Biochemist: The target is a putative PIN-family toxin component of a toxin-antitoxin system from Nevskia: MSALYVIDTNVVVSALLTANPDSPPVVILQRMLGGELRYLLSTDLLAEYRSVLLRPRLMRKHGLDETELDELLTEIAANGTHREPQSSPPSPDPNDAHLLALLDCEPRAVLVSGDELTLYAVTPRSRSMTPRELVEHLGANG
The starting nanobody, numbered sequentially along its chain, is: DVQLQESGGGLVQAGGSLRLSCAASGSDEVFAAMGWWRQAPGKEREFVARILRGVLPTLADSVKGRFTISIDSAENTLALQMNRLKPEDTAVYYCFAKLGREYWGQGTQVTVSS

Structural biologist: All structures and binding changes here are computed predictions, not measurements.

Biochemist: Is the nanobody's Ala32Glu variant predicted to bind less well than the starting design?

Structural biologist: Yes, less well. Either side chain at this CDR1 position rests against the target's Gly63, but the binder's Lys98 loses its salt bridges to the target's Asp65 and Glu68. An extra negative charge near that acidic patch may be disruptive.

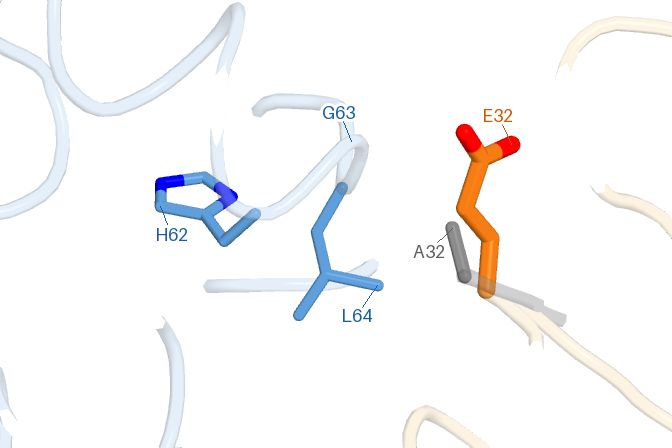
Ala32Glu beside the target's His62, Gly63 and Leu64, with the old side chain gray, the new one orange and target residues blue. The close-ups each come from a single predicted structure, whose polar contacts are dashed; only those that persist from model to model count as bonds in the text.

Biochemist: What does Gly54Leu, in CDR2, do to complex formation?

Structural biologist: It is predicted to favour it strongly, and this becomes the current lead. Glycine has no stable contact, whereas leucine lies against the target's Pro21 and Val26 and hydrogen-bonds through its backbone to Gln30. The binder's Val55 also reaches the target's Leu29, and its Ser73 reaches Pro21. Covering nonpolar surface probably explains the gain.

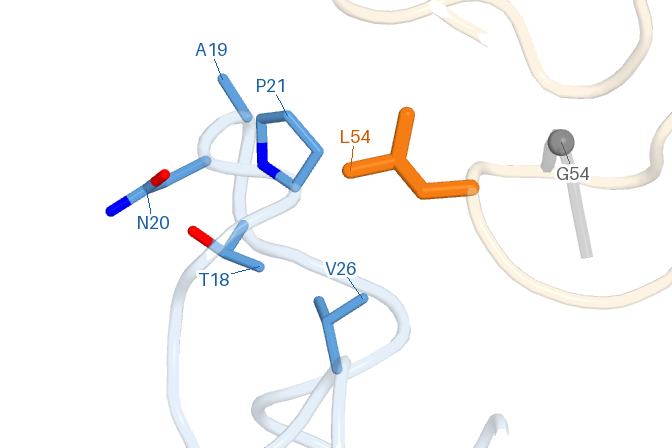
Gly54Leu with the target's Thr18, Ala19, Asn20, Pro21 and Val26.

Biochemist: Is predicted binding better after Pro57Ala, or not?

Structural biologist: Not better; about the same. Neither residue at this CDR2 position consistently touches the target, so the proline ring seems dispensable. The current lead stands.

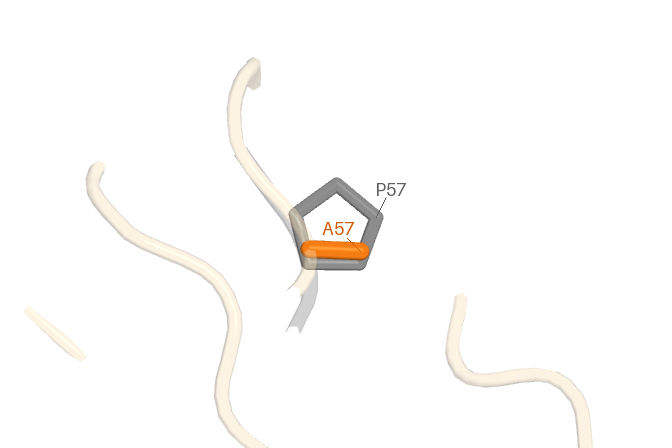
Pro57Ala, with no target residue close enough to draw.

Biochemist: Does Leu52Val bind less well than the current lead?

Structural biologist: Yes, far less well in the prediction. Leucine in this CDR2 position spans the target's Leu64 and Glu68; the shorter valine reaches only Leu64. The binder's Ser73 also leaves the target's Pro21. Reach appears to matter here.

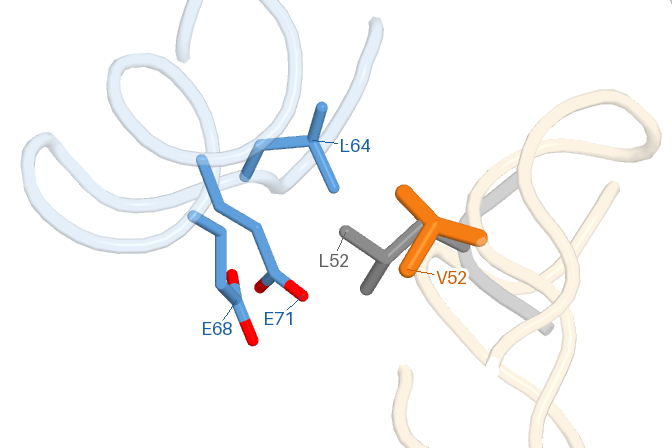
Leu52Val with the target's Leu64, Glu68 and Glu71.

Biochemist: What is the outlook for the complex with Leu52Val and Leu54Glu together?

Structural biologist: Its formation is predicted to be strongly disfavoured. Val52 again misses the target's Glu68, and Glu54 loses the leucine's hold on Pro21, Val26 and Gln30. The binder repositions, its Arg53 losing a hydrogen bond to the target's Leu16 and contact with His62 and Leu64. A charge seems ill suited to the nonpolar patch, but Leu52Val alone is already very costly, so glutamate's share is unclear.

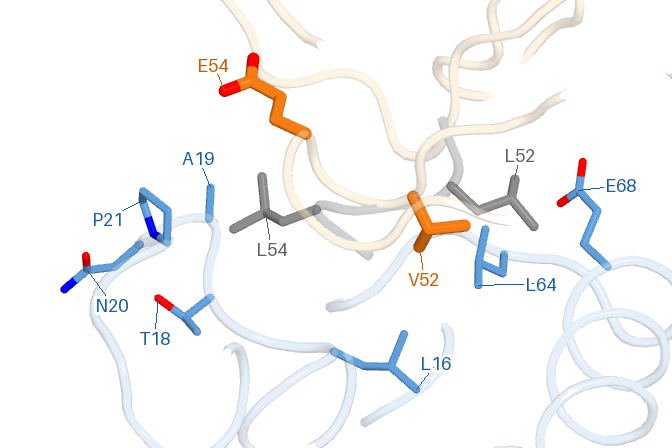
Leu54Glu and Leu52Val with the target's Leu16, Thr18 to Pro21, Leu64 and Glu68.

Biochemist: Does Lys98Asp, in CDR3, improve binding or not?

Structural biologist: No, predicted binding is worse. Lysine forms salt bridges with the target's Asp65 and Glu68, while aspartate finds no partner and is probably repelled. A new contact between the binder's Leu56 and the target's Glu71 doesn't compensate.

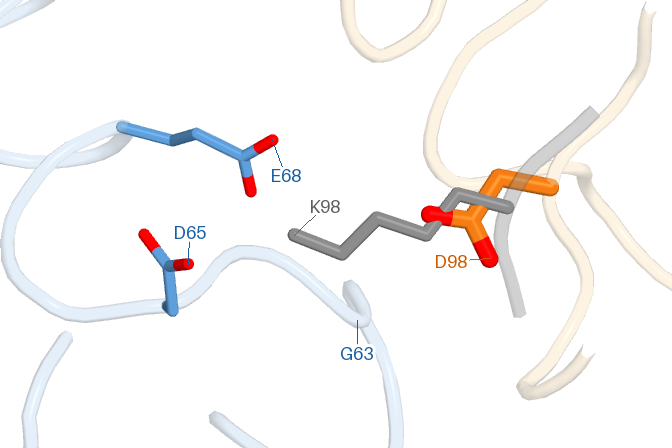
Lys98Asp with the target's Gly63, Asp65 and Glu68.

Biochemist: Is Val55Ile expected to bind more weakly than the current lead?

Structural biologist: Yes, more weakly. This CDR2 valine nestles against the target's helical Leu29, Gln30 and Leu33. Isoleucine keeps Leu29 and picks up Ala15 but loses the other contacts, suggesting that its extra bulk changes the fit.

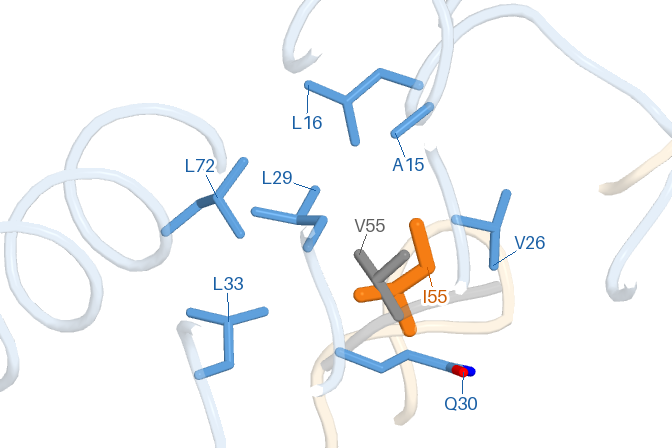
Val55Ile amid target residues including Ala15, Leu29, Gln30 and Leu33.

Biochemist: And how would Val55Leu affect complex formation?

Structural biologist: It is predicted to be disfavoured. Leucine keeps valine's partners, but its binder neighbours suffer: Leu54 loses the target's Pro21 and the hydrogen bond to Gln30, and Leu56 loses Leu33. Both larger side chains fare worse, so space here is probably tight.

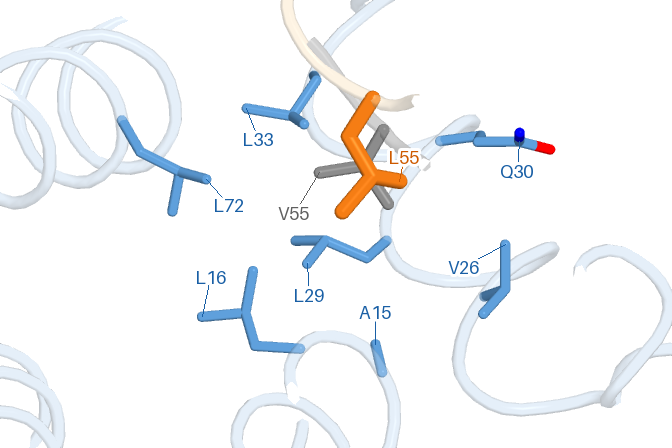
Val55Leu amid target residues including Val26, Leu29, Gln30 and Leu33.

Biochemist: Is binding better after Arg50Asn, or not?

Structural biologist: It's predicted to be worse. This CDR2 arginine forms a salt bridge with the target's Glu71. Asparagine, shorter and neutral, makes no lasting contact, which likely accounts for the loss.

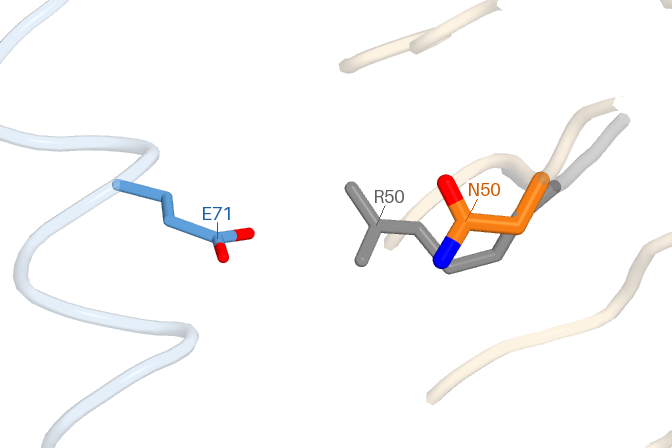
Arg50Asn with the target's Glu71.

Biochemist: Does Phe31Pro bind less well than the current lead?

Structural biologist: No, it is predicted to bind better, and it takes over as the current lead, keeping Leu54. Neither residue has a steady partner on the target, so contacts don't explain this. Proline might stiffen CDR1 in a useful shape.

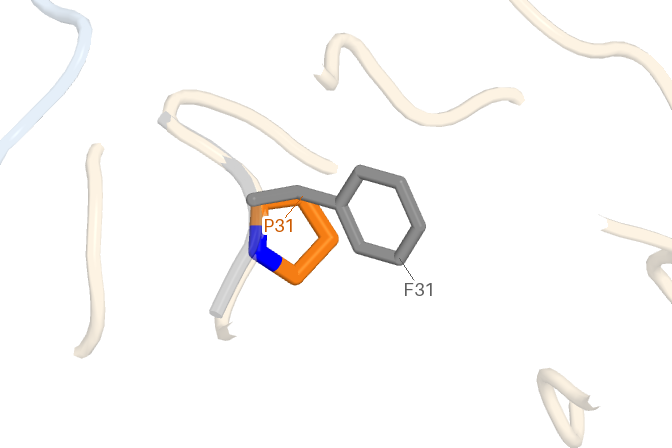
Phe31Pro, with no target residue near enough to show.

Biochemist: What do you predict for the complex with Leu52Trp plus Lys98Arg?

Structural biologist: Its formation is predicted to be favoured, and both replacements join the current lead. Tryptophan keeps the target's Leu64 and Glu68 and extends to Leu72. Arginine retains the Glu68 salt bridge, trading the one with Asp65 for a hydrogen bond to Gly63's backbone.

The binder also settles differently. Its Arg53 gains a hydrogen bond to the target's Leu17 backbone but no longer leans on Leu16, its Val55 gains Ala19 and Pro21, and its Leu54 leaves Pro21 and Val26. The broad indole may cover more nonpolar surface, but neither replacement can be credited separately.

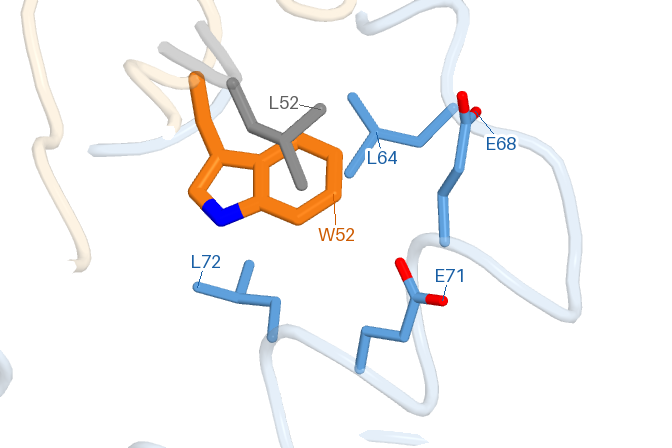
Leu52Trp with the target's Leu64, Glu68, Glu71 and Leu72.

Biochemist: Is binding better with Arg53Ile and Arg98Lys, or not?

Structural biologist: No, it's predicted to be far worse. Arg53, in CDR2, hydrogen-bonds to the target's backbone at Leu16, Leu17 and His62 and lies along His62 and Leu64. Isoleucine's side chain cannot make such bonds, and it ends up against Leu29, Gln30 and Leu33 as the binder moves. The binder's Val55 loses the target's Ala19 and Pro21, which its CDR1 takes up. Lys98 preserves the Gly63 and Glu68 interactions, so losing Arg53 is the likelier cause, though this trial doesn't isolate it.

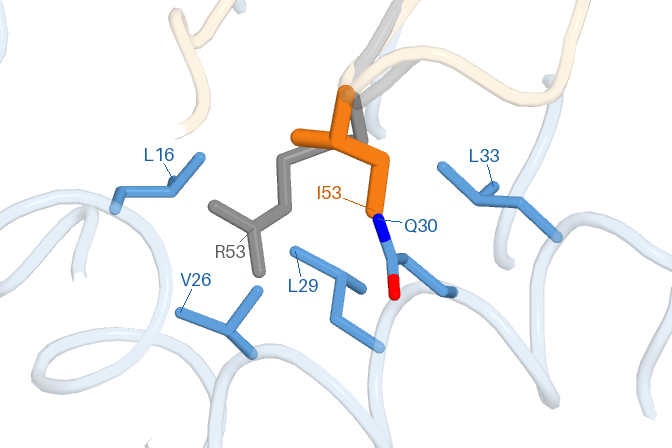
Arg53Ile, with the old binder laid onto the new pose, beside the target's Leu16, Val26, Leu29, Gln30 and Leu33.

Biochemist: Does the variant with Arg50His and Arg53Leu bind less well than the current lead?

Structural biologist: Yes, far less well, by the prediction. Histidine only grazes the target's Glu71, giving up the salt bridge. Leu53 moves to the target's Leu29, Gln30 and Leu33, with the same rearrangement as Ile53. That recurrence suggests Arg53 fixes the binder's placement, although either replacement could contribute to the loss.

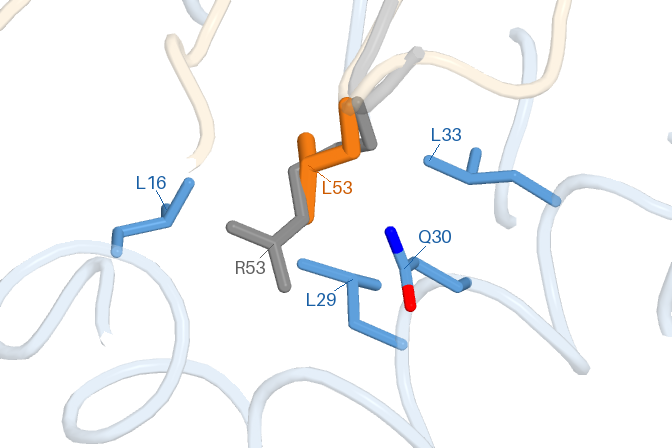
Arg53Leu, with the old binder laid onto the new pose, beside the target's Leu16, Leu29, Gln30 and Leu33.

Biochemist: What would Ala32Val with Arg98Tyr do to complex formation?

Structural biologist: It is predicted to be strongly disfavoured, and no reliable binding arrangement emerges, so the new contacts are unknown. In the current lead, Ala32 touches the target's Gly63 and Leu64, while Arg98 engages Gly63 and Glu68. Added bulk, lost charge or both could be responsible.

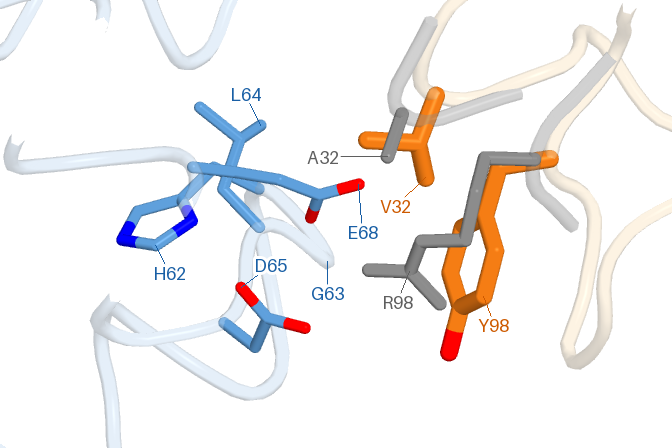
Arg98Tyr and Ala32Val, laid onto the earlier design's pose, beside the target's His62 to Asp65 and Glu68.

Biochemist: Does Leu59Pro give better binding, or not?

Structural biologist: No, far worse in the prediction. Neither residue at this CDR2 position holds onto the target, yet the binder's Arg53 loses its hydrogen bond to the target's Leu17, its Val55 loses Ala19, and its Thr58 loses Leu33. Proline restricts the backbone and lacks an amide hydrogen, so it may distort the region supporting them.

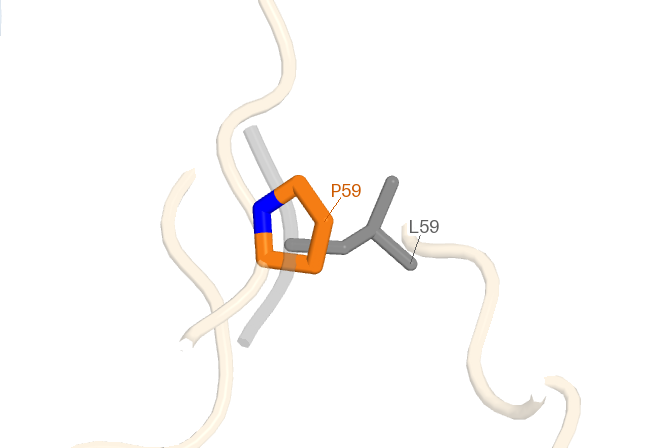
Leu59Pro, with no target residue close enough to draw.

Biochemist: Is Ala32Ile predicted to bind less well than the current lead?

Structural biologist: Yes, much less well. Isoleucine touches the target's Gly63 and Leu64 just as alanine does, but the binder's Trp52 loses the target's Leu72, and its Arg53 loses the Leu17 hydrogen bond and its snug fit against His62. Every larger residue tried here, alone or paired, fares worse, which suggests crowding.

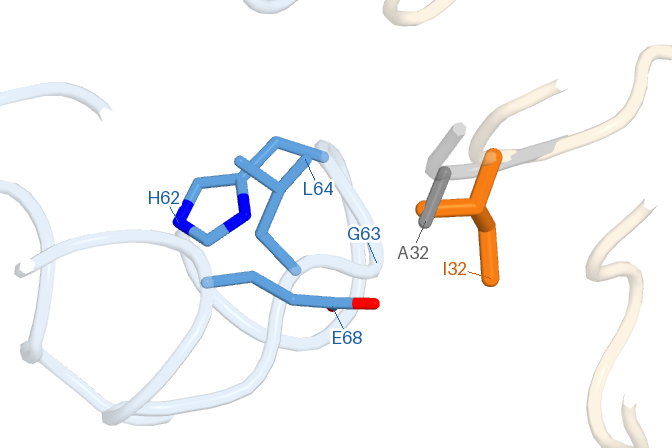
Ala32Ile with the target's His62, Gly63, Leu64 and Glu68.

Biochemist: Which design is best overall?

Structural biologist: The one carrying Phe31Pro, Leu52Trp, Gly54Leu and Lys98Arg. It has a confidently modelled interface and is predicted to bind far better than the start. Its sequence is: DVQLQESGGGLVQAGGSLRLSCAASGSDEVPAAMGWWRQAPGKEREFVARIWRLVLPTLADSVKGRFTISIDSAENTLALQMNRLKPEDTAVYYCFARLGREYWGQGTQVTVSS

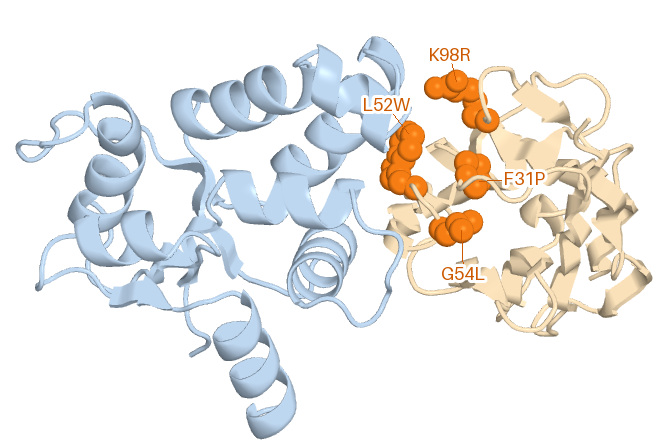
The whole final complex, with the target pale blue, the binder pale orange and side chains that differ from the start as orange spheres.

Biochemist: So what does this target want from a binder?

Structural biologist: The predictions favour a nonpolar CDR2 surface supported by positive charges. Binder position 52 suits a large hydrophobic side chain over the target's Leu64, Glu68 and Leu72. Val55, Leu56 and Thr58 cover the target's patch around Pro21, Val26, Leu29 and Leu33. Leucine is favoured over glycine at binder position 54, although it has no steady contact in the final model.

Arginine is preferred at binder position 53, where it bonds to the target's backbone. The target's acidic helix calls for cations: the binder's Arg50 pairs with Glu71, its Arg98 with Glu68, and its framework Lys64 with Glu75. In CDR1, the predictions favour proline at 31 and a small residue at 32, with Val30 resting on the target's Ala19.

They disfavour extra bulk at binder positions 32 and 55, shortening 52, losing the positive charge at 50 or 98, aliphatic replacements for Arg53, and proline at 59.